The site on flavin reductase from Coriobacteriales posed a mixed chemical problem. Aromatic and aliphatic side chains lay among asparagines, charged groups and exposed loop backbone, so a binder had to cover nonpolar surface while supplying partners for any polar groups it shielded from water.

Target sequence: MDPTVMFKHSYGLYIVSSKDEEGAAACLVNTVTQVTAEPIQVVVSVNKDNVTCGRIAASGHFAVTVLDESADMPFIGRFGFRSSADIDKFEGLSCATDEFGDVYTTDHCCGMCACAVRQTVDAGTHLVFLGEVVETRDLGDGAPMTYSYYHTTLKGKTPPKAASYVAE

Starting minibinder, 72 residues: MKIRLFPEINNFYIFDTIEEVIEFAEKNPDYLKHVDIAIDSPDPEAVREELAEKLEEKGFPPEDYSFWLIPR

Modelled complex:
């Protein structure tokens, strides 16, 4: 089996966030896909080791924002490679809340949807959430970022072996 | 220290040592293409330098991986 065939799939880049009684969490994922149109439903796969997975499972809702090409490496690293257990990922960003009370940032994002979880599938290392979209917001005309753009264009600007992000 | 290796943004492997990362890379060389490596360490720059040197010695192109340094 050649696992590199999976790199030929087309992925976007998204922030998924959720809030429960223990607080808000957010993470970066490439696994958001619309699956139905009536009702509008999406799926998202979130690693069980990510704090956000537990927040979604407990609350039954999540927000998704679509990153646009204005996002830079520090922004991506904050959501992708830091833990909501260690930092407030929303600090210093323009943020809003959806009708479920989930926090999302409007910075570097071109669209938003608020989702009510309808089913959850345990995929072993990840939970897969089927969410019905109940609220959307157009956040601007920025070009949606693809996972390919992240790897080929954004990471291509970093000198070899140099740090892409250094937490202070 | 912890080193997390992300062959894709939504999945990672956790290692406690540089040697474990090198061993994984040699067994799974295709996972080192477009990989992000997060280093949680008291001196993550020192870990990055040693890891980058060893990966290059094993034939992994430096342009294929990016480092995220998280001082602890």
């Amino acid at each position: 089996m050649d696992p590199t065939v999976m790199f030929k799939h087309s992925y976007g880049l998204y922030i998924v966030s959720s809030k429960d009684e223990e607080g808000a969490a957010a993470c970066l994922v490439n696994t958001v896909t619309q699956v139905t149109a009536e009702p509008i439903q999406v799926v998202v796969s979130v690693n069980k080791d990510n704090v956000t997975c537990g927040r979604i499972a407990a609350s039954g809702h999540f927000a998704v924002t679509v990153l646009d090409e204005s996002a830079d490496m520090p922004f991506i690293g904050r959501f992708g490679f830091r833990s909501s257990a260690d930092i407030d990922k929303f600090e210093g960003l323009s943020c809003a809340t959806d009708e479920f009370g989930d926090v999302y940032t409007t910075d570097h994002c071109c669209g938003m949807c608020a989702c009510a979880v309808r089913q959850t599938v345990d995929a072993g290392t990840h939970l897969v959430f089927l969410g019905e979209v109940v609220e959307t917001r157009d956040l601007g005309d920025g070009a949606p970022m693809t996972y390919s753009y992240y790897h080929t264009t954004l990471k291509g600007k970093t000198p070899p072996k140099a740090a892409s992000y250094v937490a202070e | 220290m912890k080193i997390r290796l992300f062959p894709e943004i939504n999945n990672f492997y956790i290692f406690d040592t540089i040697e474990e990362v090198i061993e994984f890379a040699e067994k799974n060389p295709d996972y080192l293409k477009h990989v992000d490596i997060a280093i949680d360490s008291p001196d993550p720059e020192a870990v990055r330098e040693e890891l980058a040197e060893k990966l290059e010695e094993k034939g992994f192109p430096p342009e294929d991986y990016s480092f995220w340094l998280i001082p602890r």

All structures and effects on binding were computational predictions, not measurements. A script made each variant from the template, the best design up to that point, and the two were then compared.

## Variant 1

W68→F shrank a ring on binder strand 4 that lay against target M73, G77, F81 and Y165. The modelled interface was about as good, and the template stayed. F68 gave up target M73 but reached A167, suggesting that the smaller ring sufficed here.

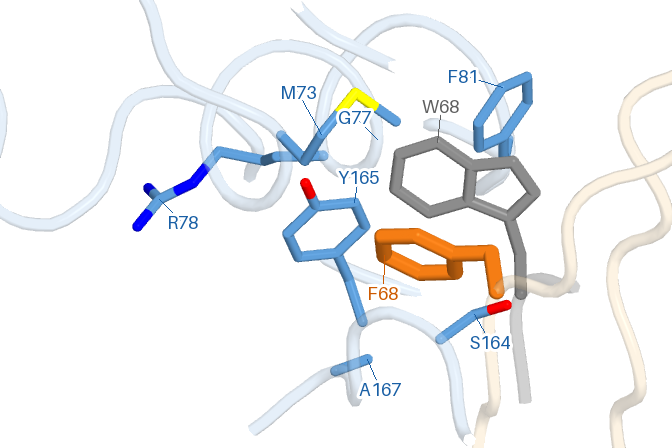
W68→F, with the old side chain gray, the new one orange and target residues, including M73, G77, F81 and Y165, blue. These views use one predicted model apiece and draw its polar contacts as dashes; only those that persist from model to model count as bonds in the text.

## Variant 2

A38→V + W68→F repeated that change and enlarged a strand 3 alanine with no steady target contact. Predicted stability held level, and neither change was kept. V38 now touched target F81, apparently to little effect.

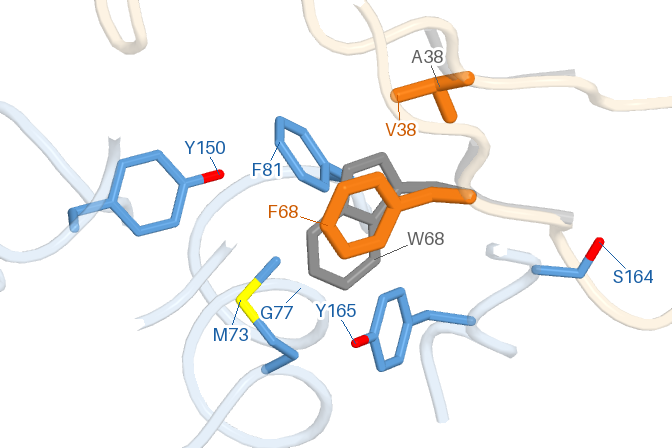
A38→V + W68→F near target M73, G77, F81 and Y165.

## Variant 3

E8→D + Y31→F altered binder loops where E8 had hydrogen-bonded to target N30 and touched Y147, and Y31 had rested on target P3. The modelled interface neither improved nor deteriorated, so the template stood. D8 retained only target Y147 and F31 had no steady partner, which suggested that the lost contacts were dispensable.

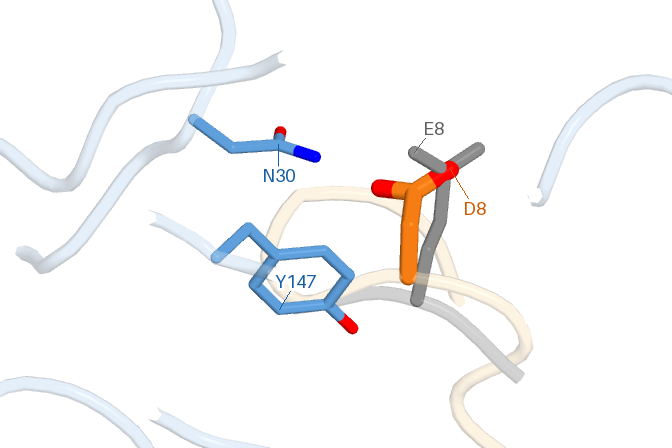
E8→D beside target N30 and Y147.

## Variant 4

H34→R + D36→N replaced a loop histidine lying against target H151 and a strand 3 aspartate that touched target F81, hydrogen-bonded to Y150 and formed a salt bridge with K155. The pair was predicted to destabilize the complex and was dropped. R34 touched target F7 and H151 without the former backbone hydrogen bond to H151, while N36 kept only the bond to target Y150. Losing the salt bridge was a plausible cause, though neither change was isolated.

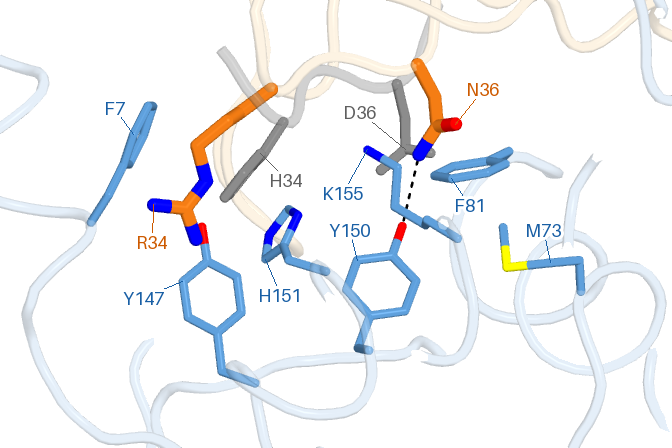
H34→R + D36→N among target F7, F81, Y150, H151 and K155.

## Variant 5

D30→K + W68→F combined the smaller ring with a charge reversal in a binder loop, where D30 had touched target T4 and sat near the like-charged D2. The modelled interface improved, and this became the template. K30 formed a salt bridge with target D2. Since W68→F alone had been neutral, the gain probably came from turning repulsion into attraction.

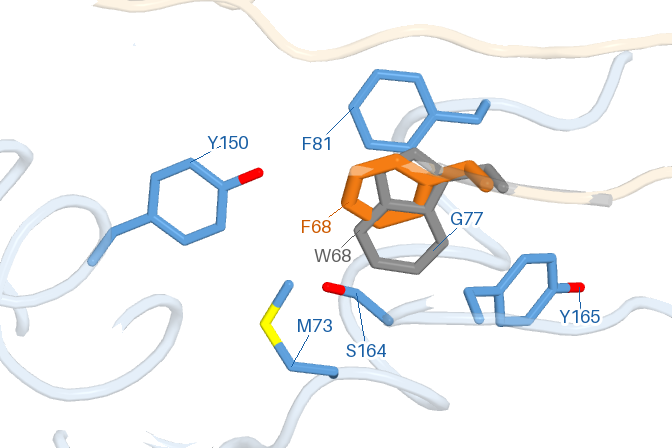
W68→F against target M73, G77, F81, S164 and Y165.

## Variant 6

V35→A trimmed a strand 3 residue that only grazed target K155. It was predicted to stabilize the complex and was carried forward. A35 remained just as marginal, so its own contacts did not explain the gain. Contacts came and went elsewhere, including a new hydrogen bond from binder N11 to target N47, perhaps reflecting a small shift in seating.

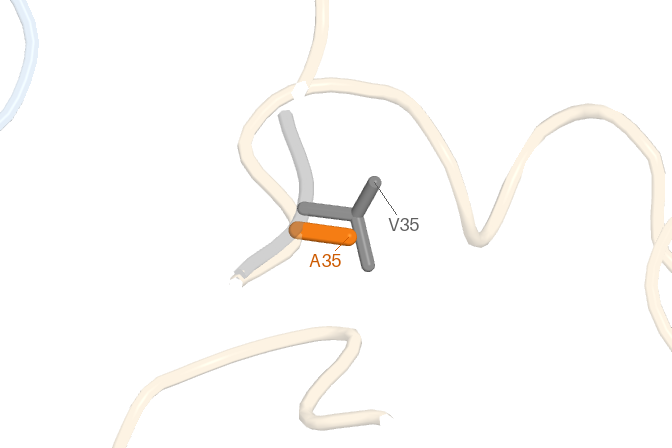
V35→A, with no target residue near enough to be drawn.

## Variant 7

In N10→D + F12→W + A38→V, the loop residue N10 had touched target V29 and hydrogen-bonded to T31, S45 and H126. Nearby F12 had only brushed target N47 and D49, as A38 had target F81. The modelled interface improved, and all three changes entered the template. D10 kept its backbone bond to target H126 and now hydrogen-bonded to N47 and N50. W12 settled on target N47 and D49, and V38 on target F81. The earlier neutral result with V38 pointed toward the loop changes, without separating them.

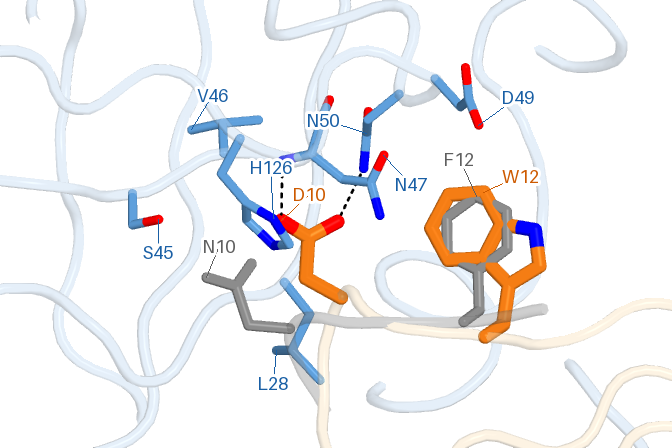
N10→D + F12→W near target N47, D49, N50 and H126.

## Variant 8

D10→Y + V38→W put large aromatics in place of the aspartate bonded to target N47 and N50 and the valine on target F81. The modelled interface deteriorated sharply, and the variant was discarded. Y10 lost those bonds and lay against target N30, T31 and H126. W38 reached target R82, while binder R4 lost its bond to the target F81 backbone. Lost polar pairing, crowding or both may have been responsible.

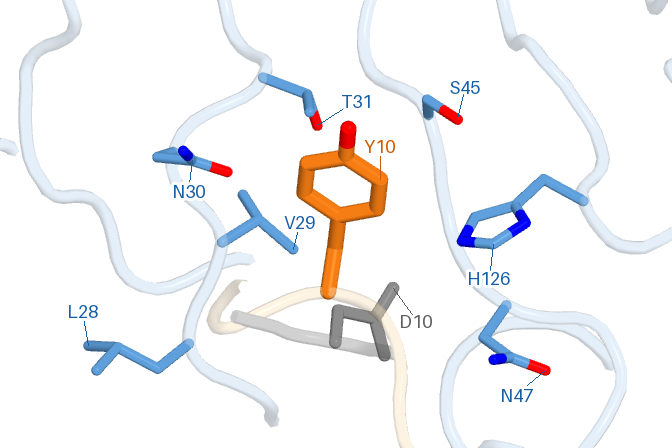
D10→Y among target N30, T31, N47 and H126.

## Variant 9

E8→L + K30→R + R48→V changed a glutamate that skimmed target Y147, the lysine paired with target D2, and a helix 2 arginine that bonded to the target K161 backbone and touched A163. The set was predicted to destabilize the complex and was not kept. L8 met target F7 and Y147 and R30 preserved the salt bridge, but V48 scarcely reached the target. Losing the arginine's reach was one possible cost.

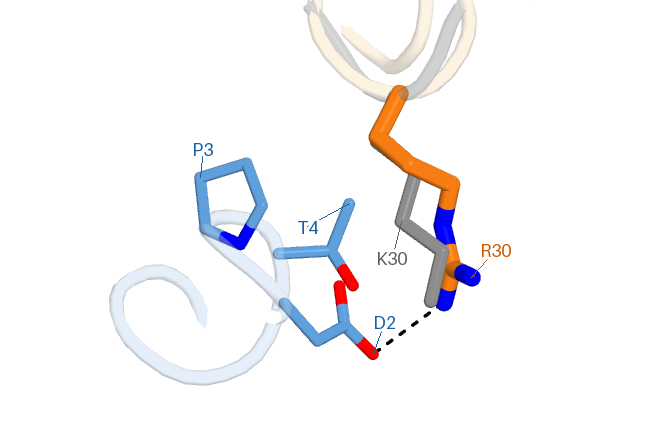
K30→R beside target D2, P3 and T4.

## Variant 10

A35→Q + F67→D + L69→T introduced polar side chains. A35 had grazed target K155. On strand 4, F67 had lain against target K161 and A163 and paired its backbone with S164, while L69 had touched target A163. The changes were predicted to destabilize the complex strongly, and the template stayed. D67 had no steady contact, and Q35 and T69 were marginal. The strand probably needed nonpolar side chains to sit along the target's C-terminal segment.

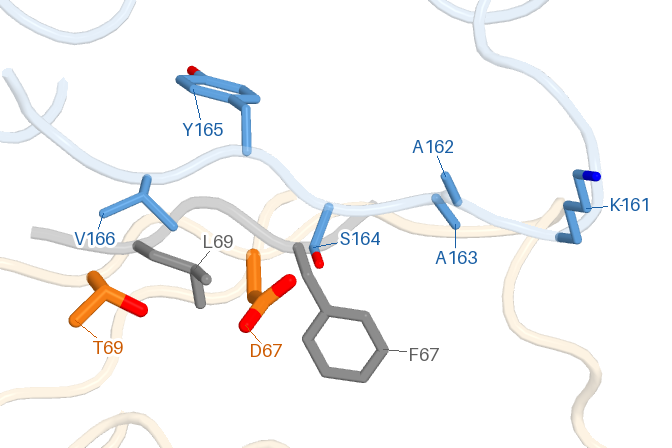
F67→D + L69→T along target K161 to V166.

## Variant 11

F67→H + F68→I replaced adjacent strand 4 rings, the first on target K161 and A163, the second on target M73, G77, F81 and S164. The modelled interface deteriorated, so both phenylalanines remained. H67 held only the backbone pairing with target S164, and I68 touched just target F81 and Y165. Reduced nonpolar coverage at either position could have accounted for this.

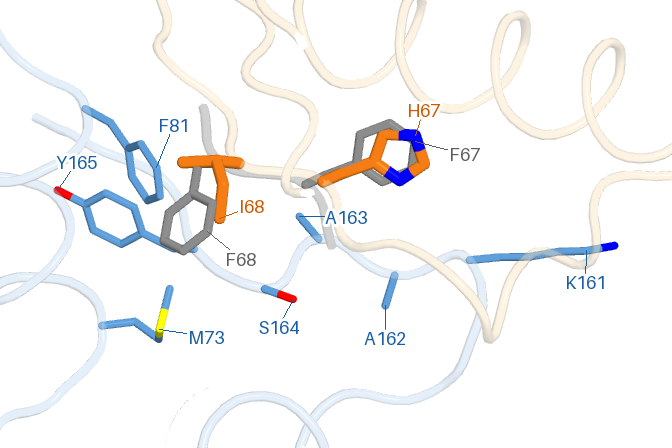
F67→H + F68→I near target F81, K161, A163, S164 and Y165.

## Variant 12

I9→T + L69→I changed a loop isoleucine nestled among target L13, L28, V29 and Y147, and the leucine on target A163. Predicted stability was essentially unchanged, and the template was retained. T9 lost target L13 but added a hydrogen bond to Y147, while I69 paired its backbone with target S164 and V166. Gains and losses may have balanced.

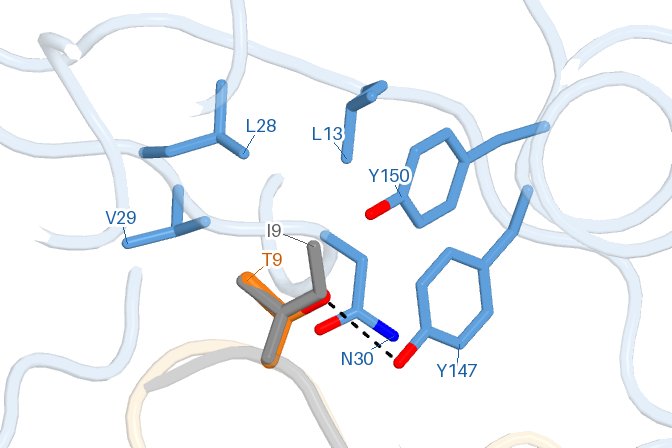
I9→T among target L13, L28, V29 and Y147.

## Variant 13

E8→M + E56→Y + E63→Y removed three glutamates. In the binder's loops, E8 and E63 had hardly reached target Y147 and P160, respectively, while E56 on helix 2 had formed a salt bridge with target K161. The combination was predicted to stabilize the complex and became the template. M8 fitted against target F7, Y11 and Y147, and neither new tyrosine made steady contact. Binder S66 also gained a hydrogen bond to target K155. Flexible methionine plausibly suited the aromatic cluster, but it was not tested alone, and leucine there had been part of a poorer variant.

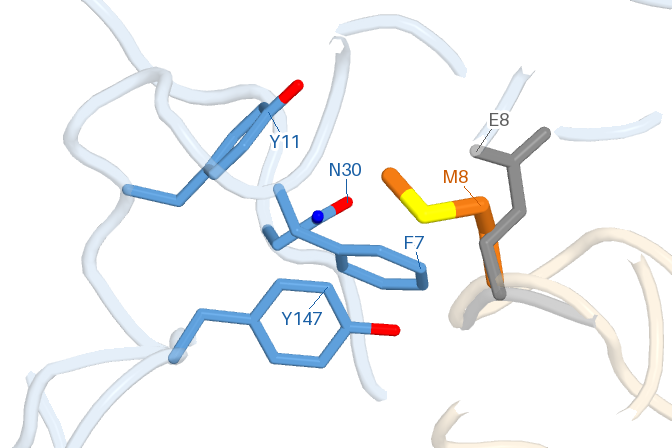
E8→M beside target F7, Y11 and Y147.

## Variant 14

D10→A + D36→S removed the carboxylate bonded to target N47 and N50 and the one paired with target Y150 and K155. The modelled interface deteriorated greatly, and both aspartates stayed. A10 retained only its backbone bond to target H126. S36 still hydrogen-bonded to target Y150 and K155 but could not form a salt bridge. Together with variants 4 and 8, this suggested that one or both carboxylates mattered.

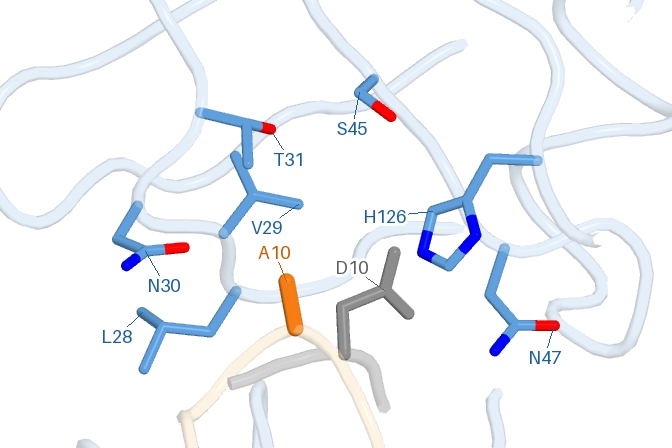
D10→A near target V29, N47 and H126.

## Variant 15

F6→M + Y65→I replaced a strand 1 ring resting on target F81 and a strand 4 ring on target A162. The pair was predicted to destabilize the complex and was set aside. M6 still touched target F81, but I65 made only glancing contact, and binder S66 lost its bond to target K155. The cost may have lain in lost ring-to-ring contact or a looser strand 4.

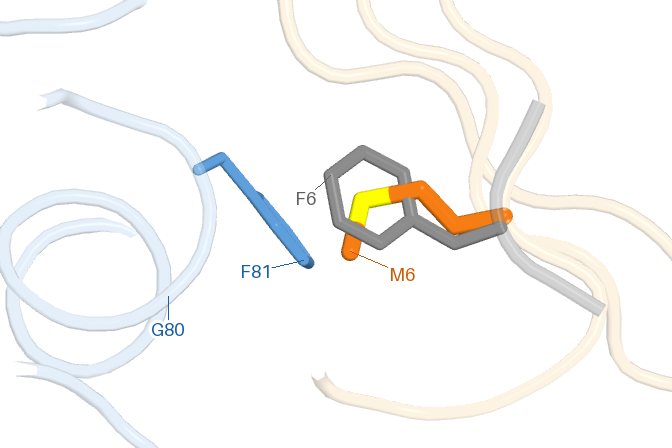
F6→M beside target G80 and F81.

## Variant 16

S66→N + F68→L + I70→L all fell on strand 4. S66 had bonded to target K155 and touched A163, F68 had covered target G77, F81, Y165 and A167, and I70 had leaned on target R82. The modelled interface deteriorated, and the template stood. N66 and L70 preserved their partners, whereas L68 met only target M73 and F81. As in variant 11, the missing ring was a likely contributor.

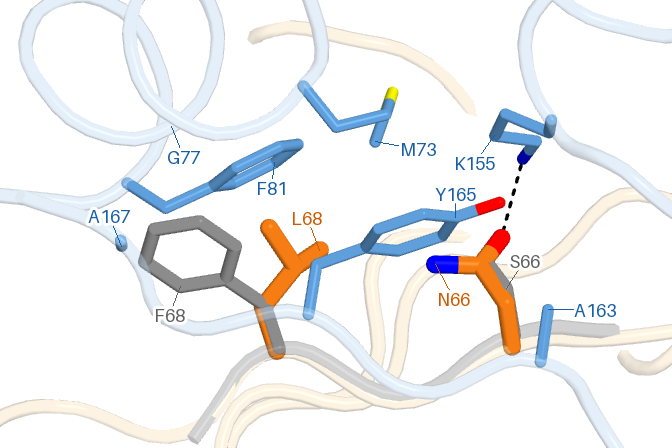
S66→N + F68→L among target M73, F81, K155, A163 and Y165.

## Variant 17

I9→L + H34→G + R48→E changed the isoleucine on target L28, V29, Y147 and Y150, the histidine on target F7 and H151, and an arginine that by then only skimmed target S164. The set was predicted to destabilize the complex and was not adopted. L9 remained among nonpolar partners and E48 touched target K161, but G34 had almost no contact. Losing the histidine's surface, or loosening its loop, offered a possible explanation.

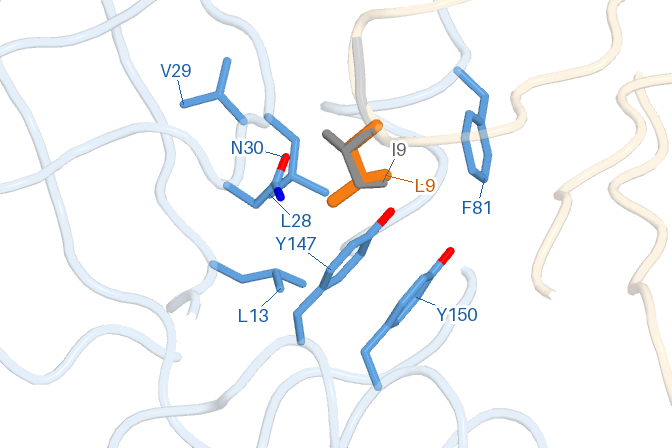
I9→L among target L13, L28, F81 and Y147.

## The final design and what the target favored

Variant 13 was the best design overall, with a confidently modelled interface far better than the starting one. It carried E8→M + N10→D + F12→W + D30→K + V35→A + A38→V + E56→Y + E63→Y + W68→F.

Final sequence: MKIRLFPMIDNWYIFDTIEEVIEFAEKNPKYLKHADIVIDSPDPEAVREELAEKLYEKGFPPYDYSFFLIPR

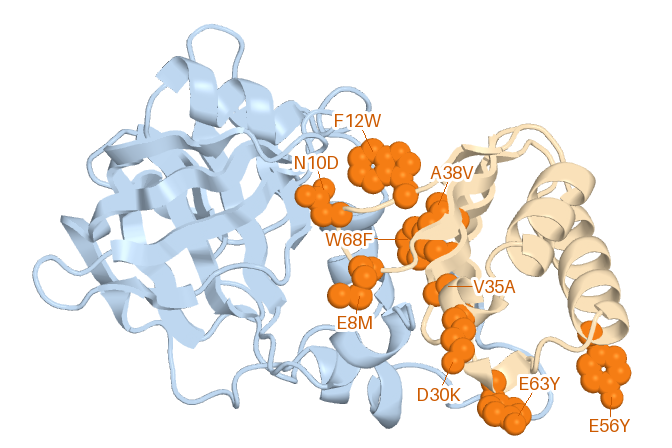
The final complex, with the target pale blue, the binder pale orange and side chains that differ from the start as orange spheres.

The predictions favored nonpolar cover for the target's aromatic surfaces. Binder F6, V38 and F68 gathered around target F81, and position 68 accepted phenylalanine or tryptophan. Binder M8 and I9 lay against target Y147, with threonine tolerated at 9, while binder H34 covered target F7 and H151. Strand 4 paired its backbone with the target's C-terminal segment and fared best with aromatics at 65 and 67 and leucine or isoleucine at 69. Alanine was preferred to valine at binder position 35, for unclear reasons.

They also favored matched polar groups: aspartate at binder position 10 for target N47 and N50, with binder W12 alongside, aspartate at 36 for target Y150 and K155, and lysine at 30 opposite target D2. They disfavored an acid facing D2, loss of either aspartate, bulky aromatics at 10 and 38 together, polar replacements at 67 and aliphatic ones at 68. Most of these changes came in groups, so the overall pattern was better supported than any single assignment.